Interviewer: The target is a BtpA/SgcQ family protein from bacteria, with this sequence: MNRFRALFPGDKTIIGMIHLPPLPGYPESRGIDHAIQHAVADLHVLEQAGVDGVWIENEYDRPHRVTAEPETIAAMTAITRTVVQESNGVIVGCEILLNDPKASLAVARMSGAGFIRTDYFVDAMTRPEYGEFEIDADNLLIYRSAIDADDILILADIQVKYARMIRKRPLRESAQLACEKQADAIVVTGDLTGDAPVVEHLREAAKGVAASGQDTPILIGSGLDAKNATTLLADCGGAIVGTALMRDKAVDAGSVRALMRSLGN

The starting nanobody, numbered sequentially along its chain, is: QVQLQESGGGLVQAGGSLRLSCAASGSTGRILIMGWYRQAPGKEREFVAAIRRRGSTDYADSVKGRFTISRDNAKNTVYLQMNSLKPEDTAVYYCAVYEGYRSSRLYWGQGTQVTVSS

The predicted pose of the binder on its target:
Amino acid sequence: MNRFRALFPGDKTIIGMIHLPPLPGYPESRGIDHAIQHAVADLHVLEQAGVDGVWIENEYDRPHRVTAEPETIAAMTAITRTVVQESNGVIVGCEILLNDPKASLAVARMSGAGFIRTDYFVDAMTRPEYGEFEIDADNLLIYRSAIDADDILILADIQVKYARMIRKRPLRESAQLACEKQADAIVVTGDLTGDAPVVEHLREAAKGVAASGQDTPILIGSGLDAKNATTLLADCGGAIVGTALMRDKAVDAGSVRALMRSLGN
Amino acid sequence: QVQLQESGGGLVQAGGSLRLSCAASGSTGRILIMGWYRQAPGKEREFVAAIRRRGSTDYADSVKGRFTISRDNAKNTVYLQMNSLKPEDTAVYYCAVYEGYRSSRLYWGQGTQVTVSS
């Protein structure tokens, strides 16, 4: 049975993104209470629009760190726990950017969040400004069990487009391996930040999922909006939606309602 | 923490009706999703229906129009009204709930047998 569908029933799951303002530890931070108020406001807009889940990330901690500092973990825990407590219908998830899925799991476990996203799960990748990203999916799964978090889902990007593959392989092979490493969903992104994937990428990932013998959902991880949603969702099980639904770095109620209406909500 | 008690199963003739109930106790938070799954002998467990805290529902295609899910948030209880039952509805029916407070836990009931005779 597919664990993802136990938290997200229905055929097409929509997870709305909450982009946090700069957190304590960054000079532009307006403090933890401001970040909490921002996150709760976005939660209410997304929840009223009928999304299935929300996903919290430290987008505006600039520059990002590869692994989290103690103050970032503490801030993310406080914010995520408050969002979980305020939720009246949506499943809450979190991610600490750029590559600290153990910290993300720890935050989720302590906060009551139901899932994390990780940009790097099975693919060895590099970015000019950050170098090579260390990955060890088996070690991550061991950690999840060690902190009593086996029920927390891992939504795993494959071949994330912001980075370059160290060893090239077809997208289907990354999808198959992610399923074999027990990803609870596969996330496919476009070529640039904010771009949607093309249908061929979704179908290629689907071949990899099929080859694994599992029914792991494929989610669009970027670029979904009201204009492309019907076309792209015909070939996958949902989307994590962000910048297309935002204005002035906050969720725009009109934009999220327009998307949800285009999906028959 | 959360304990689930299913009831309402039994033997019924084809075309008949049953109402399943599942009461959740021990919750310290909000139960965001409540649902029903079923497993026939020799088959994998399959989704039947789910209802979210705010009332929206989802159904498997095989039960749409015949089954209705509802919940009572004050009692933390979910119901499945099963009408026009068919022999292929024979299965153990499991309640499942997701609690989104303190721990993100998915809880399963022990199951209740539904048998539809032809």

Designer: Every structure and binding effect here is computed rather than measured.

Interviewer: Take the nanobody's Leu106 to Asn, in CDR3. Is the predicted effect on affinity positive, negative, or null?

Designer: Negative, and strongly so. Leu106 rests against the target's Ala6, and with Asn the model finds no reliable way to place the nanobody. Asn is similar in size but polar, so this spot probably needs a hydrophobic side chain.

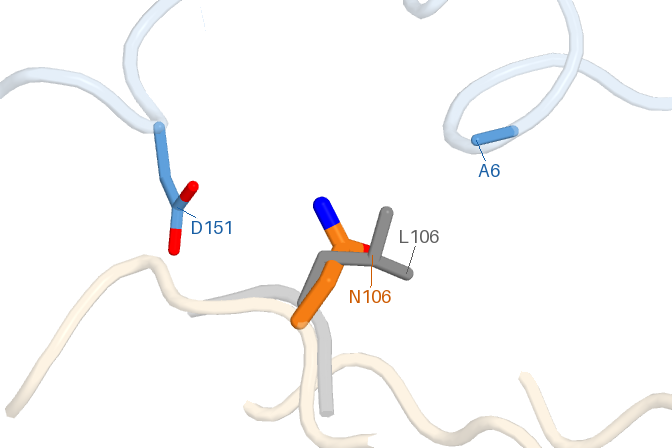
Leu106 to Asn near the target's Ala6 and Asp151, with the old side chain gray, the new one orange and target residues blue. These views use one predicted model apiece and draw its polar contacts as dashes; the text follows the consensus of the predictions, so the two can differ.

Interviewer: Might the Gly100 to Lys mutant, also in CDR3, be expected to bind more poorly?

Designer: Yes, poorer binding is expected. Gly100 only grazes the target's Val84 and Gly112, and the mutant has no dependable docked structure. A long, charged side chain may not fit there, or the loop may need glycine's flexibility.

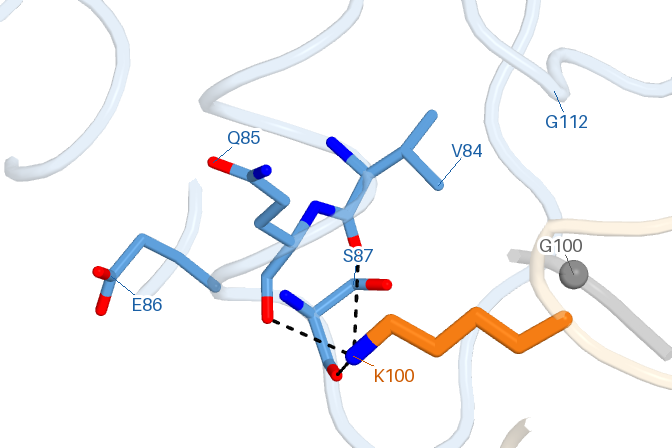
Gly100 to Lys, with the target's Val84, Gln85 and Gly112.

Interviewer: True or false: Tyr98 to Gln strengthens predicted binding.

Designer: False; it should get much weaker. Tyr98, in CDR3, lies against the target's Leu7 and Ile91, while the Gln mutant cannot be placed with confidence. An amide is presumably a poor substitute for a broad ring over two hydrophobic residues.

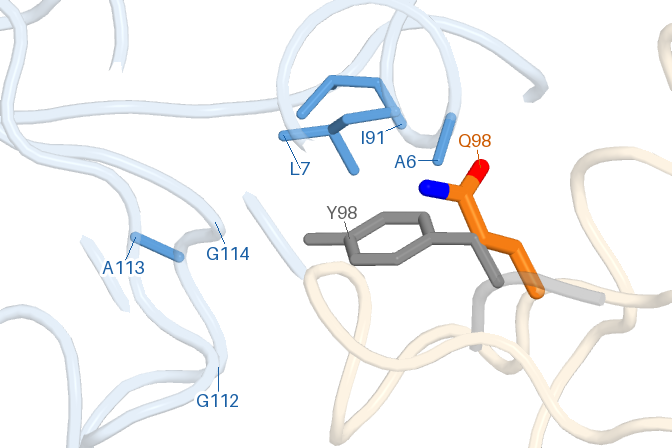
Tyr98 to Gln, with the target's Leu7 and Ile91.

Interviewer: What about Tyr98 to Arg: positive, negative, or null?

Designer: Negative, by prediction. Arg still meets the target's Leu7 and hydrogen bonds to the backbone of Ala6, but gives up Ile91. The nanobody's Arg102 gains a backbone hydrogen bond to the target's Asp148, though it also comes against the like-charged Arg109. In CDR1, Arg30, Leu32 and Ile33 each lose a target contact. The new polar bonds apparently don't repay those losses.

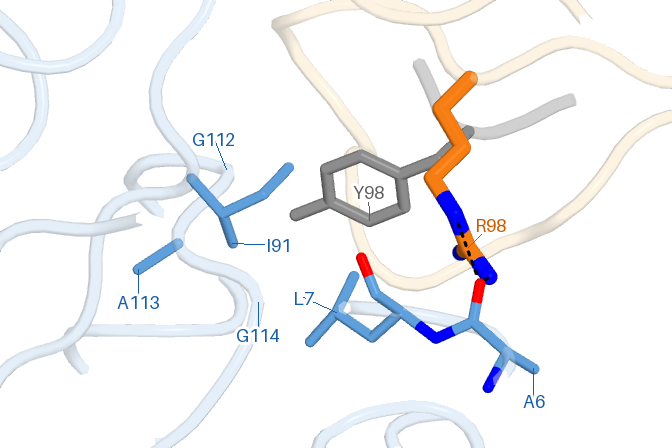
Tyr98 to Arg, with the target's Ala6, Leu7 and Ile91.

Interviewer: Would Leu106 to Phe be expected to bind more poorly?

Designer: No; it should bind better. Phe keeps the contact with the target's Ala6, adds Leu7 and Asp151, and hydrogen bonds to Asp151 through its own backbone. The nanobody's Ile33 also reaches Leu7, while its Arg54 leaves the target's Gly89. The larger hydrophobic side chain seems to fill this site more fully. This mutant becomes the parent sequence.

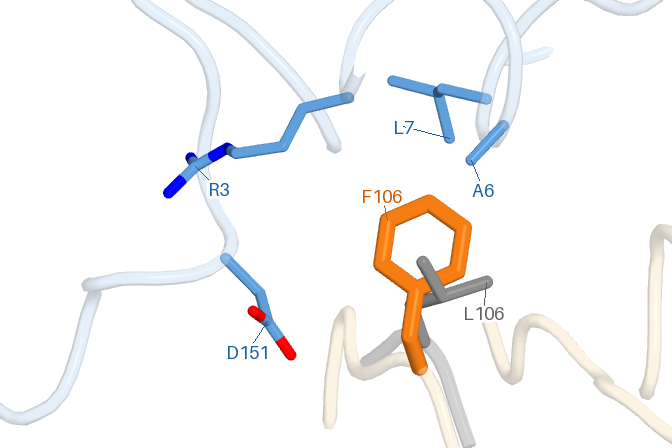
Leu106 to Phe, with the target's Ala6, Leu7 and Asp151.

Interviewer: True or false: in CDR1, Leu32 to Ser improves predicted binding.

Designer: False; the modelled binding is far weaker. Leu32 sits against the target's Ile91, and the Ser mutant yields no trustworthy complex. A small polar residue may cover that surface badly, or may fail to support the loop's shape.

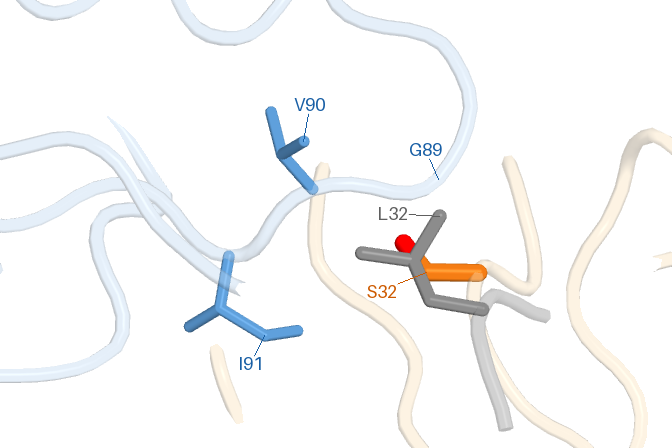
Leu32 to Ser, with the target's Gly89, Val90 and Ile91.

Interviewer: Next door, is the computed effect of Ile33 to Pro positive, negative, or null?

Designer: Heavily negative. Ile33 touches the target's Leu7 and Pro9, but with Pro the binding mode is uncertain. Proline restricts the backbone and lacks an amide hydrogen, so it could distort the end of CDR1.

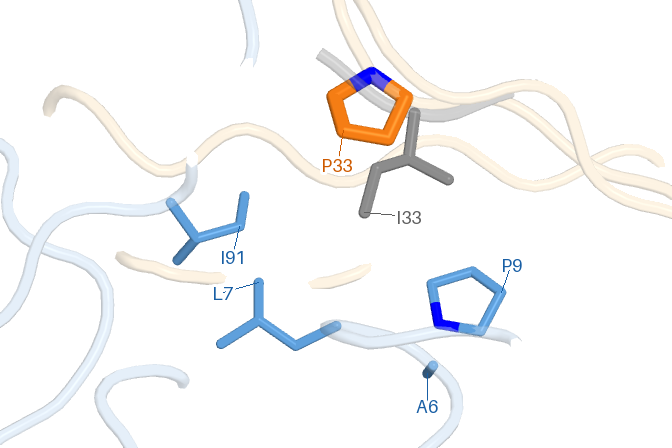
Ile33 to Pro, laid onto the parent's pose, with the target's Leu7, Pro9 and Ile91.

Interviewer: Might Arg30 to Gln, also in CDR1, be expected to weaken binding?

Designer: No; binding should be similar. Arg30 hydrogen bonds to the backbone of the target's Ser87, whereas Gln makes no lasting contact, and the nanobody's Leu32 slips off the target's Ile91. Neither contact looks essential here, which suggests that Ser32 costs more than one lost contact. The parent sequence keeps Arg30.

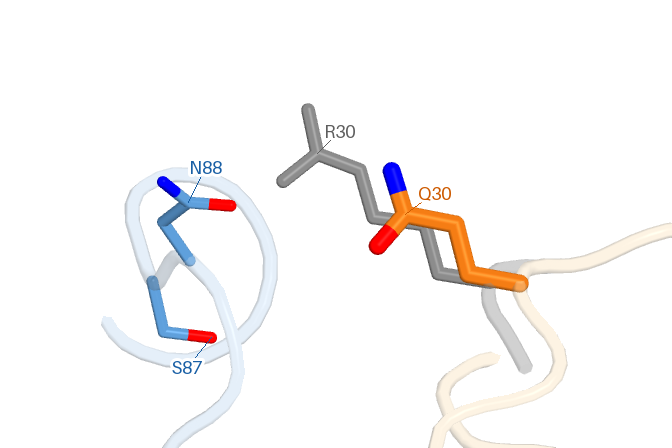
Arg30 to Gln, with the target's Ser87 and Asn88.

Interviewer: True or false: Arg105 to Ser, in CDR3, strengthens predicted binding.

Designer: False; it should be much weaker. Arg105 forms a salt bridge with the target's Asp148, although it lies near the positive Arg109. Ser merely brushes the target's Asp151, and the nanobody's Phe106 stops packing against that residue. The salt bridge is probably worth more than relief from the repulsion.

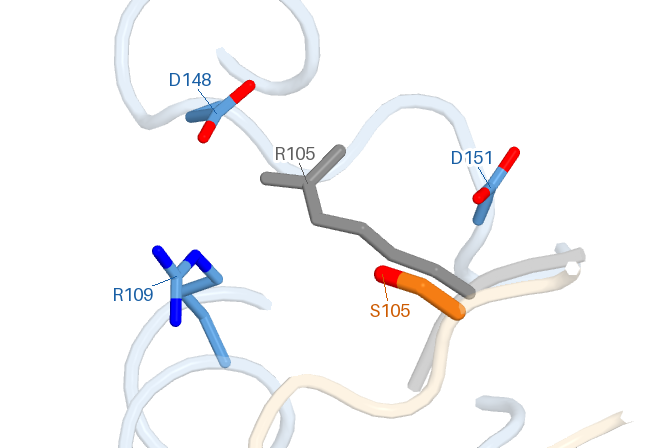
Arg105 to Ser, with the target's Arg109, Asp148 and Asp151.

Interviewer: Is Tyr98 to Gly predicted to be positive, negative, or null?

Designer: Negative, by a wide margin. Gly removes the whole side chain that covers the target's Leu7 and Ile91, and no convincing complex emerges. It likely leaves a gap and loosens the base of CDR3.

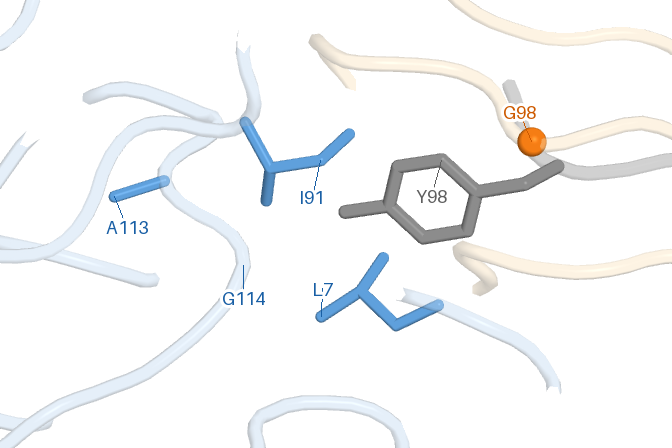
Tyr98 to Gly, with the target's Leu7 and Ile91.

Interviewer: In CDR2, should we expect poorer binding from Arg54 to Lys?

Designer: No; it should stay about the same. Both residues lean on the target's Asn88, and Lys adds a hydrogen bond to its backbone without evident benefit. Either long, positive side chain seems adequate, and the parent sequence retains Arg54.

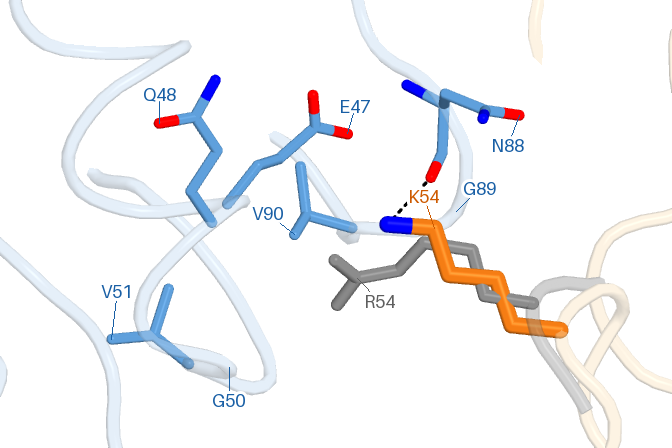
Arg54 to Lys, with the target's Glu47, Asn88 and Gly89.

Interviewer: True or false: Ser104 to Met, in CDR3, raises predicted affinity.

Designer: False; it is predicted to fall. Ser104 hydrogen bonds to the backbone of the target's Gly112 and Ala113. Met makes neither bond and simply rests on Gly112, while the nanobody's framework Phe47 gains contact with the target's Pro9. Exposed backbone here appears to suit a small hydroxyl better than hydrophobic bulk.

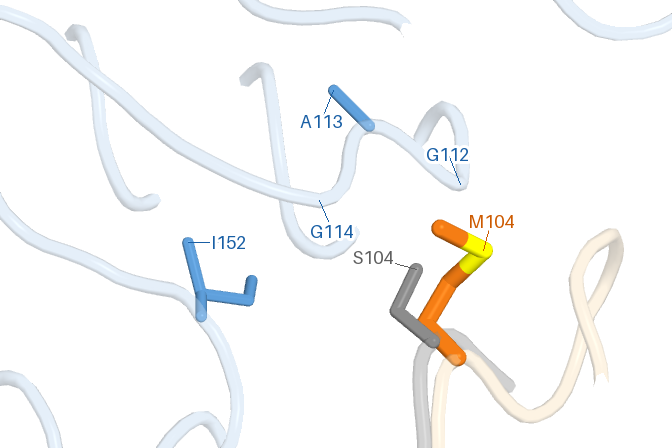
Ser104 to Met, with the target's Gly112, Ala113 and Ile152.

Interviewer: And Tyr98 to His: positive, negative, or null?

Designer: Negative in the model. His holds on to the target's Leu7 but not Ile91, and the nanobody's Ser104 loses its hydrogen bonds to Gly112 and Ala113. His and Arg do less harm than Gln and Gly, perhaps because they offer a sizeable flat surface, but none matches Tyr's large, uncharged ring.

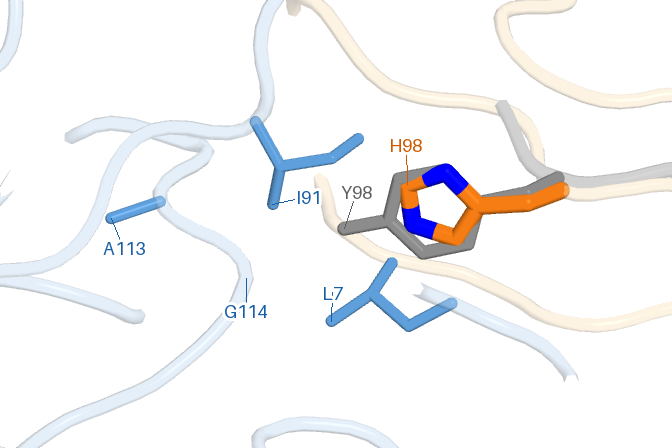
Tyr98 to His, with the target's Leu7, Ile91 and Ala113.

Interviewer: Might Ile33 to Val together with Arg53 to Tyr be expected to bind more poorly?

Designer: No; the pair should bind better. The shorter Val33 stays on the target's Pro9 but releases Leu7. In CDR2, Arg53's hydrogen bond to the target's Asn88 gives way to Tyr packing over Asn88 and Gly89, where a flat ring may fit the loop well. The nanobody's Phe106 gains the target's Leu153, and its Tyr98 loses Ile91. Neither mutation can take the credit alone, and both enter the parent sequence.

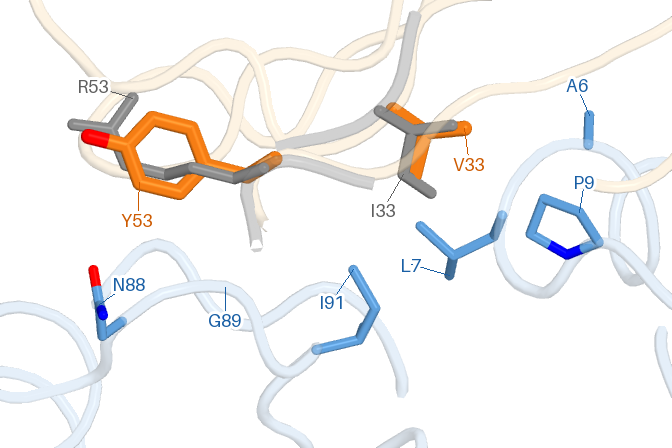
Ile33 to Val and Arg53 to Tyr, with the target's Leu7, Pro9, Asn88 and Gly89.

Interviewer: True or false: Asp58 to Tyr, in CDR2, strengthens predicted binding.

Designer: True, modelled binding improves. Both residues contact the target's Pro9 and Gly10, but an aromatic ring probably suits proline better than a carboxylate does. The nanobody's Arg52 also shifts, trading a hydrogen bond to Pro9's backbone for bonds to the backbone of the target's Asp52 and Gly89, and packing against Asp52. The nanobody's Ser104 loses its bond to Gly112. Tyr58 joins the parent sequence.

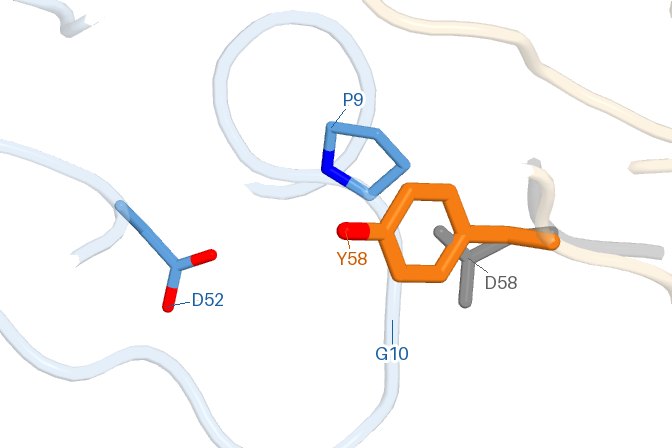
Asp58 to Tyr, with the target's Pro9, Gly10 and Asp52.

Interviewer: Combine Arg30 to Gln with Val33 to Ile. Is the predicted effect positive, negative, or null?

Designer: Negative. Gln30 drops the hydrogen bond to the target's Ser87 and only skims that loop, while Ile33 meets Pro9 as Val does. The nanobody's Tyr101 and Ser104 gain hydrogen bonds to the target's Gln85 and Gly112, but its Phe106 loses Arg3. These contacts don't clearly explain the decline. Gln30 is about neutral in an earlier parent, which hints that Val is preferable at 33, though the pair cannot settle that.

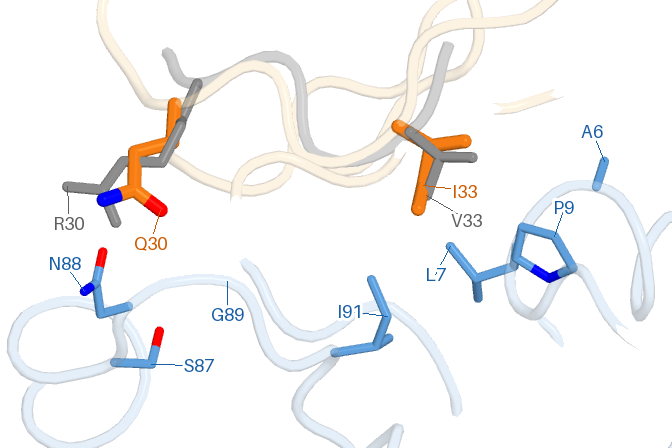
Arg30 to Gln and Val33 to Ile, with the target's Pro9, Ser87 and Asn88.

Interviewer: Would Tyr101 to Trp with Phe106 to Arg, both in CDR3, be expected to bind more poorly?

Designer: Yes, far poorer binding is expected. Trp101 keeps the target's Gln85 and adds Val84. Arg106 retains Ala6 and the backbone hydrogen bond to Asp151, but loses Phe's packing on Arg3, Leu7, Asp151 and Leu153. The nanobody's Ser104 also leaves the target's Ile152, while its Arg54 regains Gly89. A charge in this largely hydrophobic site is the likelier cause, consistent with Asn106, but Trp101 may contribute. Neither mutation is kept.

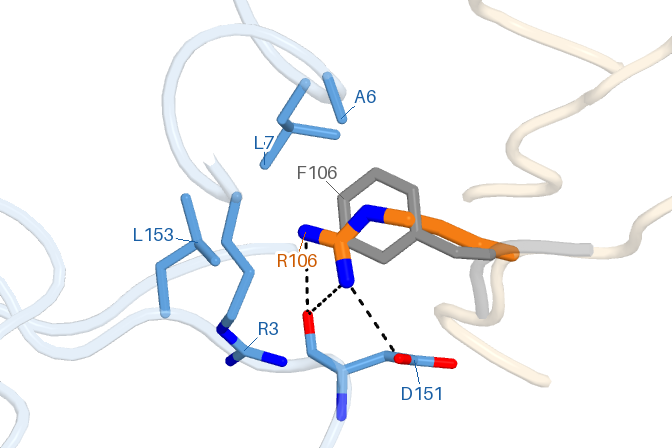
Phe106 to Arg, with the target's Arg3, Ala6, Leu7, Asp151 and Leu153.

Interviewer: Which design comes out best overall?

Designer: The one carrying Ile33 to Val, Arg53 to Tyr, Asp58 to Tyr and Leu106 to Phe. It is predicted to bind far better than the start, with a confidently modelled interface. Its sequence is: QVQLQESGGGLVQAGGSLRLSCAASGSTGRILVMGWYRQAPGKEREFVAAIRYRGSTYYADSVKGRFTISRDNAKNTVYLQMNSLKPEDTAVYYCAVYEGYRSSRFYWGQGTQVTVSS

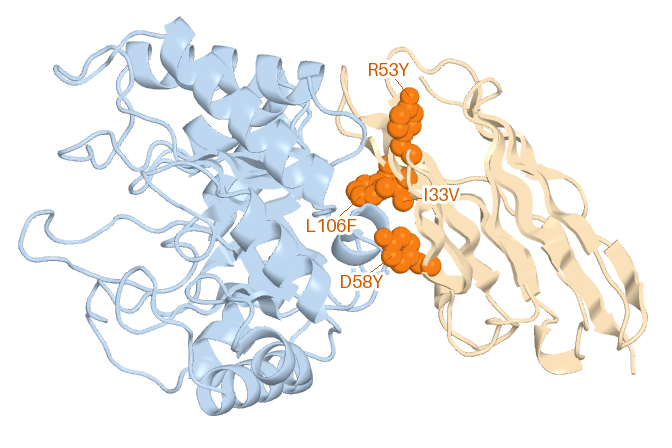
The whole final complex, with the target pale blue, the nanobody pale orange and side chains that differ from the start as orange spheres.

Interviewer: So what does this target want from a binder?

Designer: The predictions favor hydrophobic and aromatic cover around the target's Ala6, Leu7, Pro9 and Ile91. On the nanobody, that means Phe106 reaching toward the target's Leu153, Tyr98 over Leu7 and Ile91, Leu32 beside Ile91, and Tyr58 on Pro9 and Gly10. Val33 on Pro9 and Tyr53 on Asn88 and Gly89 are favored as a pair.

They also favor a few well-placed polar groups: the nanobody's Arg105 pairing with the target's Asp148, and the small Ser104 bonding to Ala113's backbone. The nanobody's Arg52 forms a salt bridge with the target's Asp52, though no mutant tests it. Positions 30 and 54 look more tolerant, at least of Gln and Lys respectively.

They argue against small or polar replacements at 32, 98 and 106, Pro at 33, Lys at 100, Met at 104, and giving up the positive charge at 105.